The target is an iron chaperone from Bacillota.

Target sequence: MMETLEEYVAIIPDAQQRTKFLMLCQWVSETFPELQLRFGWRQPMFTHHGTFILGLKQTKKYITVSPEVAAMKQFTARLDAIGYAHTDNTFRIGWQEIVDYELLQAIIQFNMEDKANCTTFWRAKPSKT

Starting minibinder sequence: QSLAKILSRLYQRLEILILKLYKVRNKIRSPNISPEERRRLIRAYRSIRRRIQKVEIFIFIFRKLYREAQKAQQ

Predicted complex (target, then binder):
Amino acid sequence: MMETLEEYVAIIPDAQQRTKFLMLCQWVSETFPELQLRFGWRQPMFTHHGTFILGLKQTKKYITVSPEVAAMKQFTARLDAIGYAHTDNTFRIGWQEIVDYELLQAIIQFNMEDKANCTTFWRAKPSKT
Amino acid sequence: QSLAKILSRLYQRLEILILKLYKVRNKIRSPNISPEERRRLIRAYRSIRRRIQKVEIFIFIFRKLYREAQKAQQ
Repeated sequence: MMETLEEYVAIIPDAQQRTKFLMLCQWVSETFPELQLRFGWRQPMFTHHGTFILGLKQTKKYITVSPEVAAMKQFTARLDAIGYAHTDNTFRIGWQEIVDYELLQAIIQFNMEDKANCTTFWRAKPSKT
Repeated sequence: QSLAKILSRLYQRLEILILKLYKVRNKIRSPNISPEERRRLIRAYRSIRRRIQKVEIFIFIFRKLYREAQKAQQ
């Protein structure tokens, strides 16, 4: 089971990709020192007082960023503007694409503020009203 | 030395430094460390962070030079 950042990045065979992933993790840790890096569902996740804030996952073609659906809805226009491919619940930064740190900072800040009173790992599902 | 070799070594150095910084960060957060050990680890953290910042600056410079050299070979 992968429980350290070193163990996780060892599965990335390309040295430049390993470094890019590590630089991204380091940037999050330096910019948001209150977040704790944990390993769940076989990927690194940044948490705040036990609640999920941001997930990062390596793949062969890109880094998958998982900020929950609420953040995806909030930032769809900016994701479209920078050209990051995305789904309803994740977006992707290709290994050759530039990381938009201003966008990432806004997404993480949104989640930390929106989930300030959250006591569960995930956001509660929306009400059916 | 070729720009590609220089960049490769800089990326390798950065990987080593970031992983070391992560380990130091985890040790600082562990329960049961003495105040003296915590101060020592904080100094190490700051030193490694400064080294990371310097390597990042060099990578930025040499990536620009590498791209310029590639254009000249077209």

Every structure and binding outcome here is a computational prediction, and none comes from an experiment.

## Mutant 1: R67K

Problem: In predicted binding, is the binder mutant R67K an improvement or a regression over the starting design?

Solution: Neither; it performs on par. Binder position 67 lies in helix 2, where neither arginine nor lysine keeps a lasting contact with the target. The starting design remains the incumbent, the best design so far and the one on which each new mutant is built.

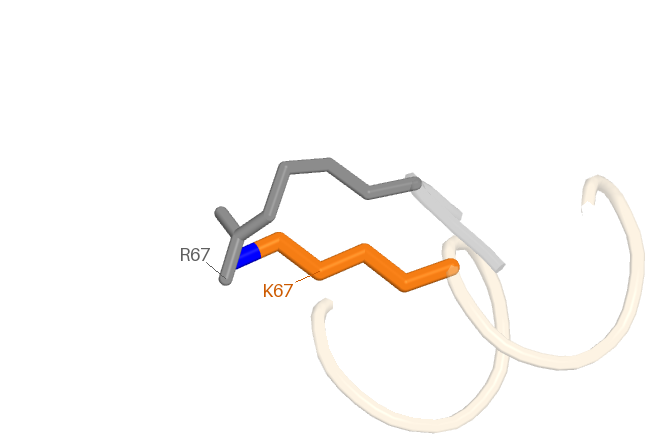
The R67K site has no target residue near enough to draw; close-ups show the old side chain in gray, the new one in orange and target residues in blue. The close-ups each come from a single predicted structure, whose polar contacts are dashed; the discussion ignores those that don't recur across predictions.

## Mutant 2: K23N

Problem: In which direction do you expect K23N to shift affinity for the target?

Solution: Neither direction; predicted affinity is essentially unchanged. Binder K23, in helix 1, forms a salt bridge with target E6, while the shorter, neutral asparagine finds no regular partner. The bridge seems to contribute little, as is common for charge pairs that compete with water. The incumbent keeps K23.

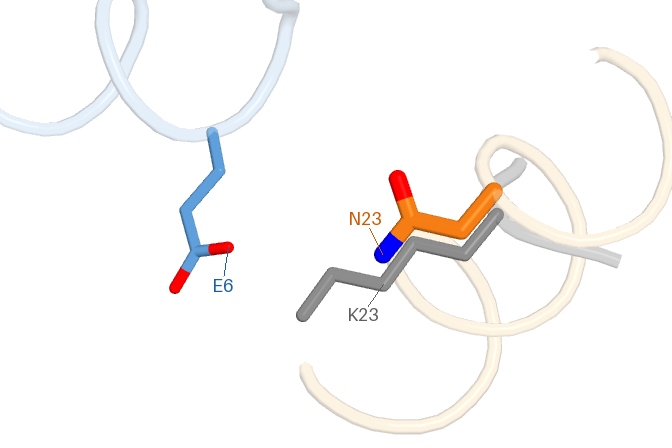
The K23N replacement is shown with target E6.

## Mutant 3: Y22F/R29K/R49K

Problem: Does Y22F/R29K/R49K make the binder bind better in the model?

Solution: Yes, predicted binding goes up. In helix 1, binder Y22 rests against target L5 and L37; F22 keeps both and adds target C25, Q26 and S29. Shedding the hydroxyl may let the ring settle more closely into this partly hydrophobic patch.

Further along, binder R29 hydrogen-bonds to the target backbone at P33, whereas K29 does so at L35. In helix 2, binder K49 preserves the arginine's salt bridge with target E30 and also packs against that residue. The unchanged binder R25 gains contact with target S29. Because the replacements arrive together, none can take the credit alone. This mutant becomes the incumbent.

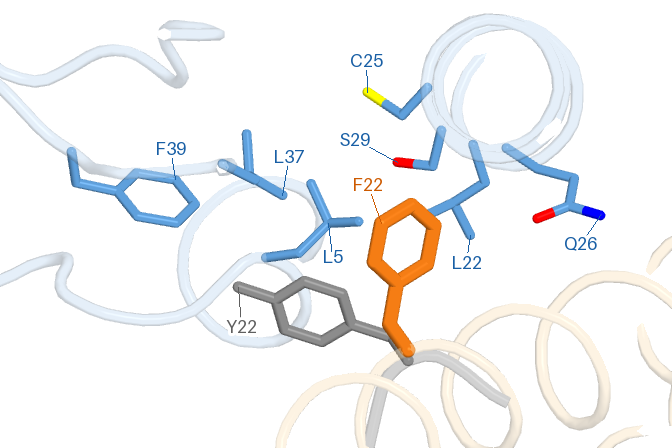
The Y22F replacement is shown among target L5, L22, C25, Q26, S29, L37 and F39.

## Mutant 4: L14Y/E15R/L19M/Y45H

Problem: Does L14Y/E15R/L19M/Y45H impair modelled binding to the target?

Solution: Yes, predicted binding is severely impaired. In the incumbent's helix 1, L14 lies against target T19 and M23, E15 contacts target L22 and forms a salt bridge with target R18, and L19 covers target L5, E6 and L22. Binder Y45, in helix 2, hydrogen-bonds to target E30.

The mutant cannot be placed reliably on the target, so its contacts are unknown. An arginine facing target R18 could be repelled, and a tyrosine at binder position 14 could crowd the interface, but neither idea is tested separately. The incumbent stays.

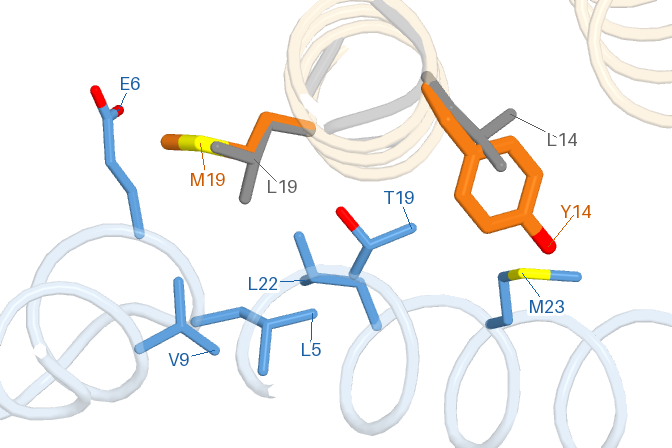
L19M and L14Y are shown with the mutant laid onto the incumbent's pose, beside target L5, E6, V9, T19, L22 and M23.

## Mutant 5: I33T

Problem: Is I33T expected to let the binder engage the target more strongly?

Solution: No, it is predicted to engage about as strongly. Binder position 33 sits in the loop between the helices, and neither isoleucine nor the more polar threonine touches the target consistently. The replacement is not carried forward.

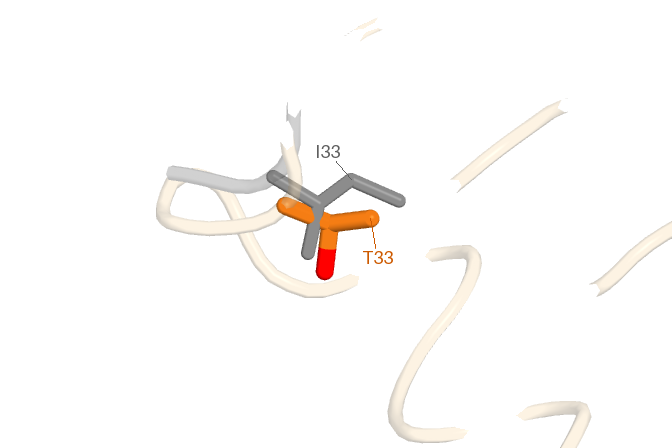
The I33T site is shown, with no target residue close enough to appear.

## Mutant 6: R25Y

Problem: For computed binding, is R25Y an improvement or a regression over the incumbent?

Solution: A large predicted regression. Binder R25, in helix 1, hydrogen-bonds to target Q26, leans on target S29 and forms a salt bridge with target E30. Tyrosine still meets target S29 and hydrogen-bonds to its backbone, but gives up the other interactions. Binder F22 also loses touch with target S29.

A rigid, neutral ring appears to be a poor substitute for a flexible, positive side chain that reaches several polar partners at once. The incumbent keeps R25.

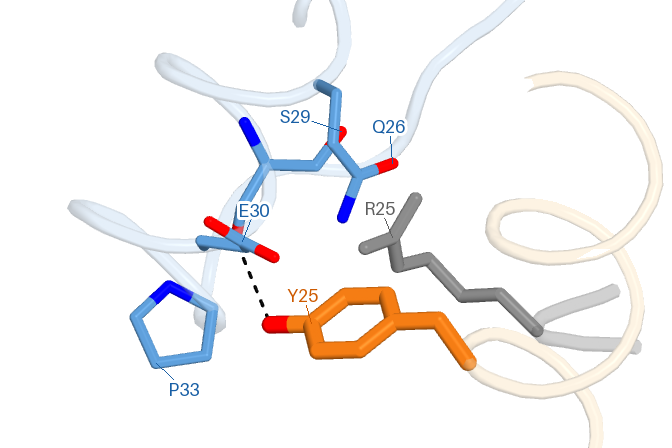
The R25Y replacement is shown with target Q26, S29, E30 and P33.

## Mutant 7: I52L

Problem: Which way do you predict I52L moves affinity?

Solution: Upward; predicted affinity rises. Binder I52, in helix 2, has no persistent contact with the target, and leucine only grazes target Q26. So small a change in contact does not explain the gain. Leucine generally suits a helix better than the beta-branched isoleucine, which may contribute. I52L joins the incumbent.

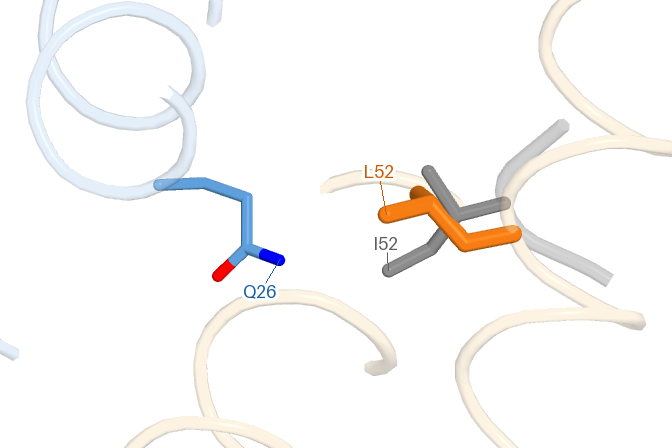
The I52L replacement is shown with target Q26.

## Mutant 8: L14A

Problem: Does L14A give better predicted binding?

Solution: Yes, computed binding goes up. Binder L14, in helix 1, presses against target T19 and M23, which alanine hardly reaches. New contacts appear elsewhere: binder Y11 gains packing with target A15 and a backbone hydrogen bond with target T19, and binder Y45 gains a hydrogen bond to target Q26.

Plausibly, the smaller side chain lets the rest of the binder seat itself better, so a contact can be worth giving up. L14A is carried forward.

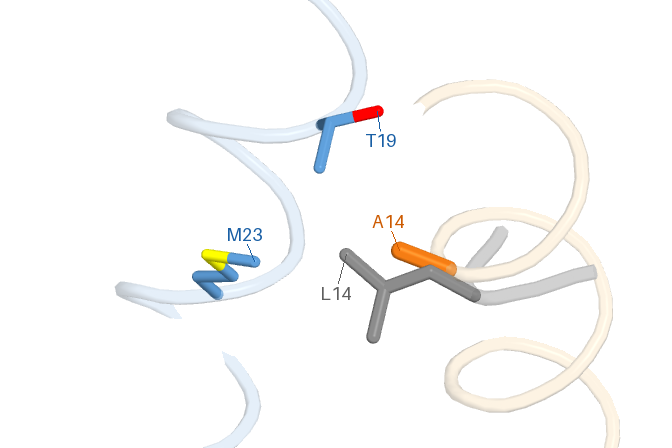
The L14A replacement is shown with target T19 and M23.

## Mutant 9: R25E

Problem: Is R25E expected to impair binding?

Solution: Yes, modelled binding is impaired. Glutamate at this helix 1 position hydrogen-bonds to target S29 but loses the arginine's hydrogen bond to target Q26 and salt bridge with target E30. Binder Y45 also loses its hydrogen bond and packing with target E30, and binder K49 no longer packs there. A new contact between binder I18 and target Q26 evidently does not compensate.

A negative charge near target E30 is probably unwelcome, but neutral tyrosine also fares badly, so the likely common cause is the loss of arginine's interactions. The incumbent stands.

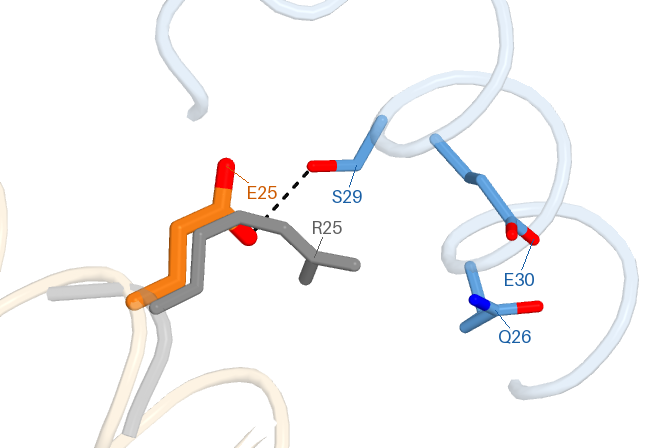
The R25E replacement is shown with target Q26, S29 and E30.

## Mutant 10: L19R

Problem: In the model, will L19R let the binder hold the target more strongly?

Solution: No, the predicted hold is far weaker. Binder L19, in helix 1, nestles against target L5, E6 and L22. Arginine keeps contact with target E6 and forms a salt bridge to it, but abandons both target leucines. Binder Y45 also stops packing against target E30. The new charge pair seems to be worth much less than the hydrophobic packing it displaces, and the incumbent keeps L19.

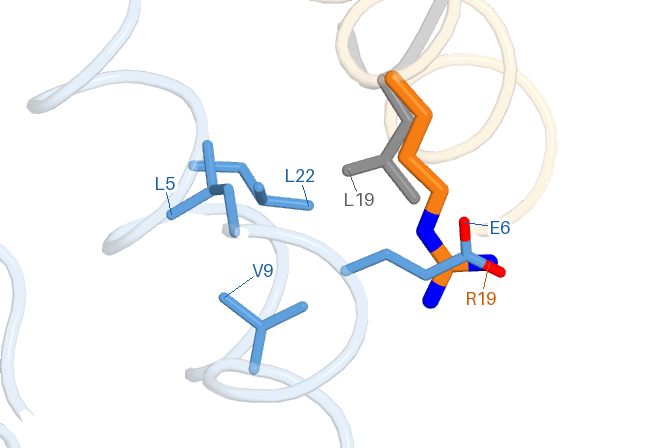
The L19R replacement is shown with target L5, E6, V9 and L22.

## Mutant 11: E56V

Problem: Set against the incumbent, is E56V an improvement or a regression in predicted binding?

Solution: Neither; the two are modelled as about equal. Binder position 56, in helix 2, touches target M23 whether it holds glutamate or valine. That contact apparently needs no charge and gains nothing from a more hydrophobic side chain. The incumbent keeps E56.

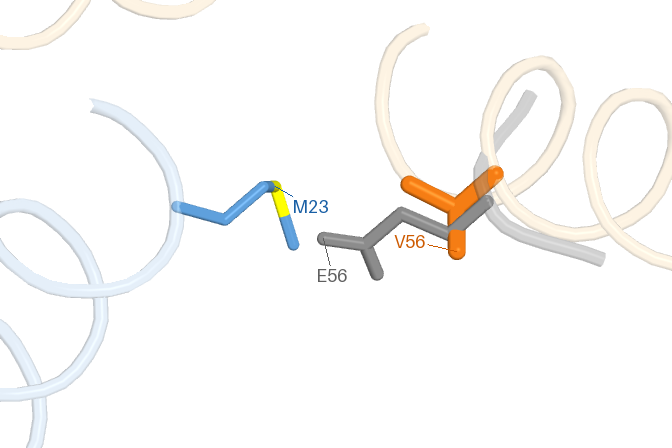
The E56V replacement is shown with target M23.

## Mutant 12: A14I

Problem: What direction do you predict for affinity after A14I?

Solution: Downward; predicted affinity drops. Isoleucine restores helix 1 packing against target T19 and M23, which binder A14 only brushes, and binder I18 gains contact with target Q26. However, binder Y11 loses target A15, binder K29 loses a hydrogen bond to the backbone of target P33, and binder Y45 loses its bond to target Q26.

Alanine outperforms both leucine and isoleucine here, which suggests that bulk at this position disturbs the fit elsewhere. The incumbent keeps A14.

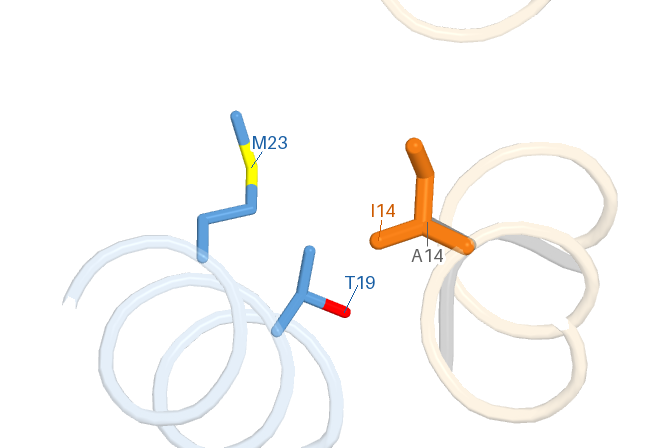
The A14I replacement is shown with target T19 and M23.

## Mutant 13: Y11F/R25E/Y45W

Problem: Does Y11F/R25E/Y45W make computed binding better?

Solution: No, the mutant is predicted to bind far worse, and it adopts a different pose. In helix 1, binder Y11 contacts target A15, Q16 and T19, whereas F11 lands on target M23, Q26, W27 and Y101. Binder position 25 leaves target Q26, S29 and E30; its new glutamate hydrogen-bonds to target Q16 and sits near the like charge of target D14. In helix 2, binder Y45's hydrogen bonds to target Q26 and E30 give way to a glancing contact between the tryptophan and target Q16.

R25E is unfavorable alone, and removing the hydroxyl of binder Y45 as well may further loosen the same polar cluster. The share of each replacement is unresolved, and none is kept.

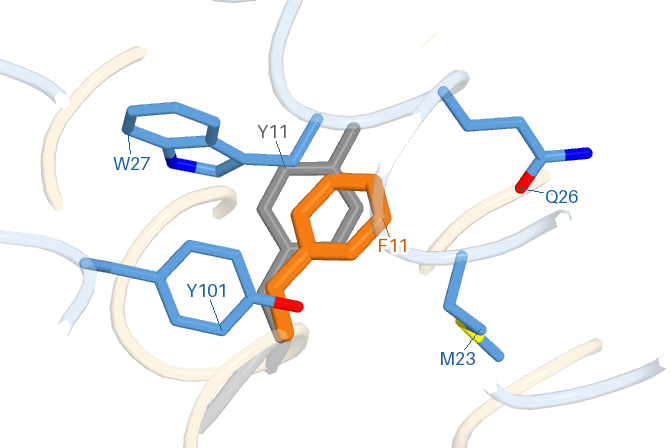
Y11F is shown with the incumbent laid onto the new pose, beside target M23, Q26, W27 and Y101.

## Mutant 14: K5E/E15D/V24I/I48V

Problem: Does K5E/E15D/V24I/I48V harm predicted binding?

Solution: No, it improves predicted binding. In helix 1, binder D15 keeps the glutamate's packing against target R18 and L22 and its salt bridge with target R18. The shorter side chain also touches target T19 and hydrogen-bonds to it.

Binder positions 5 and 24, in helix 1, and 48, in helix 2, make no sustained target contact before or after. E15D is therefore the most visible explanation, but it is not tested alone, and the others could act through overall charge or helix packing. All four enter the incumbent.

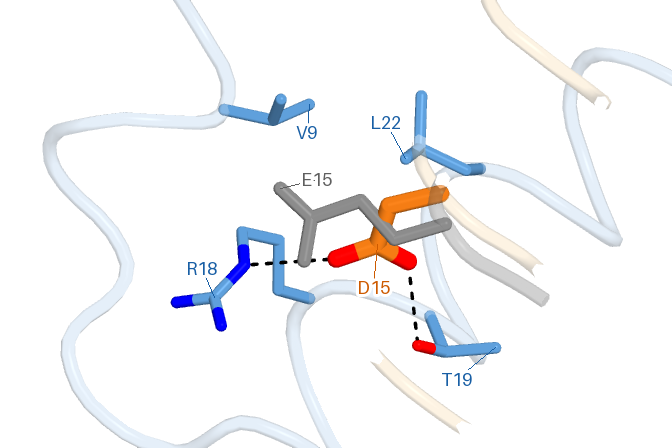
The E15D replacement is shown with target V9, R18, T19 and L22.

## Mutant 15: E56N

Problem: Is the binder predicted to engage the target more strongly with E56N?

Solution: No, about as strongly in the model. Asparagine preserves the glutamate's helix 2 contact with target M23, and binder L52 now meets that methionine too. Together with E56V, this suggests that binder position 56 accepts charged, polar and hydrophobic side chains alike. The incumbent is unchanged.

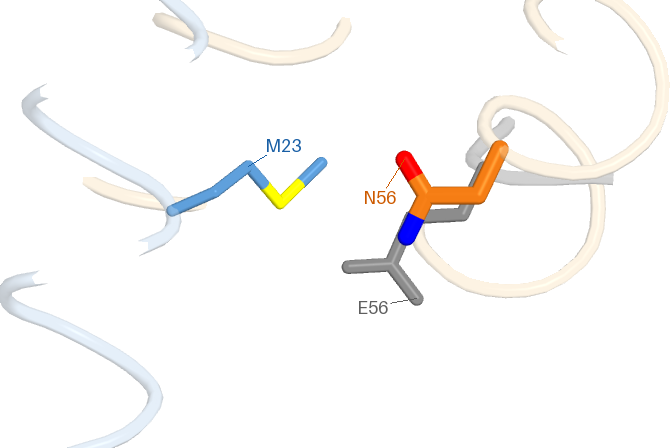
The E56N replacement is shown with target M23.

## Mutant 16: Y11F

Problem: In modelled binding, is Y11F alone an improvement or a regression over the incumbent?

Solution: Neither; it is predicted to perform on par. In helix 1, phenylalanine lies against target A15, Q16 and T19 just as tyrosine does, and the backbone hydrogen bond with target T19 persists. The hydroxyl thus appears dispensable, and the large loss with Y11F/R25E/Y45W more likely stems from the other replacements or from the combination. The incumbent keeps Y11.

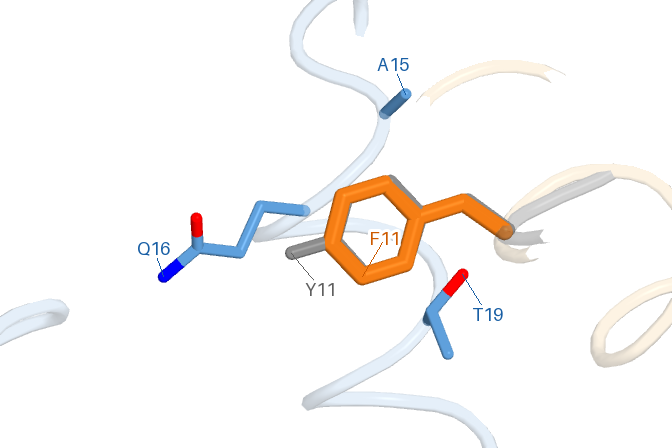
The Y11F replacement is shown with target A15, Q16 and T19.

## What this target wants

The best design overall is mutant 14, which differs from the start by K5E/L14A/E15D/Y22F/V24I/R29K/I48V/R49K/I52L. It is predicted to bind far better than the starting design, and its interface is modelled with confidence.

Final sequence: QSLAEILSRLYQRADILILKLFKIRNKIKSPNISPEERRRLIRAYRSVKRRLQKVEIFIFIFRKLYREAQKAQQ

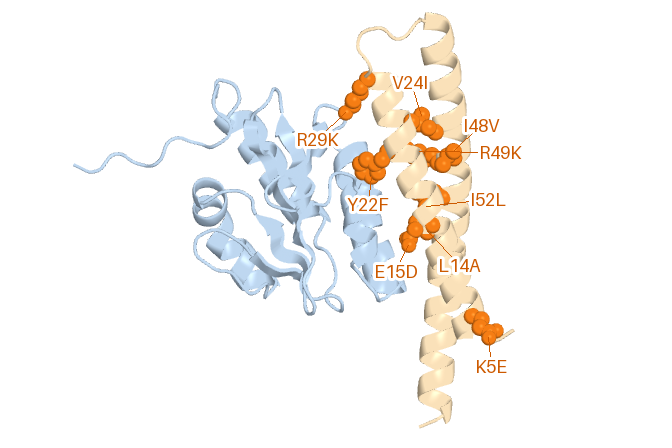
The whole final complex shows the target in pale blue and the binder in pale orange, with side chains that differ from the start as orange spheres.

The predictions favor a hydrophobic stripe along binder helix 1, with I18 against target L22 and M23, L19 against target L5 and L22, and F22 against target L5, C25 and L37. At one end, they favor an aromatic ring at binder position 11, a small residue at 14, and an acidic residue at 15 to pair with target R18.

At the other end, they favor positive charges and hydrogen-bond donors. Binder R25 and Y45 both reach target Q26 and E30, binder K49 pairs with target E30, and binder K29 bonds to the target backbone at P33 and L35. Leucine is preferred to isoleucine at binder position 52, while binder positions 23, 33, 56 and 67 tolerate the replacements tried.

The predictions argue against adding bulk at binder position 14, giving up the arginine at 25, or trading the hydrophobic packing at 19 for a salt bridge.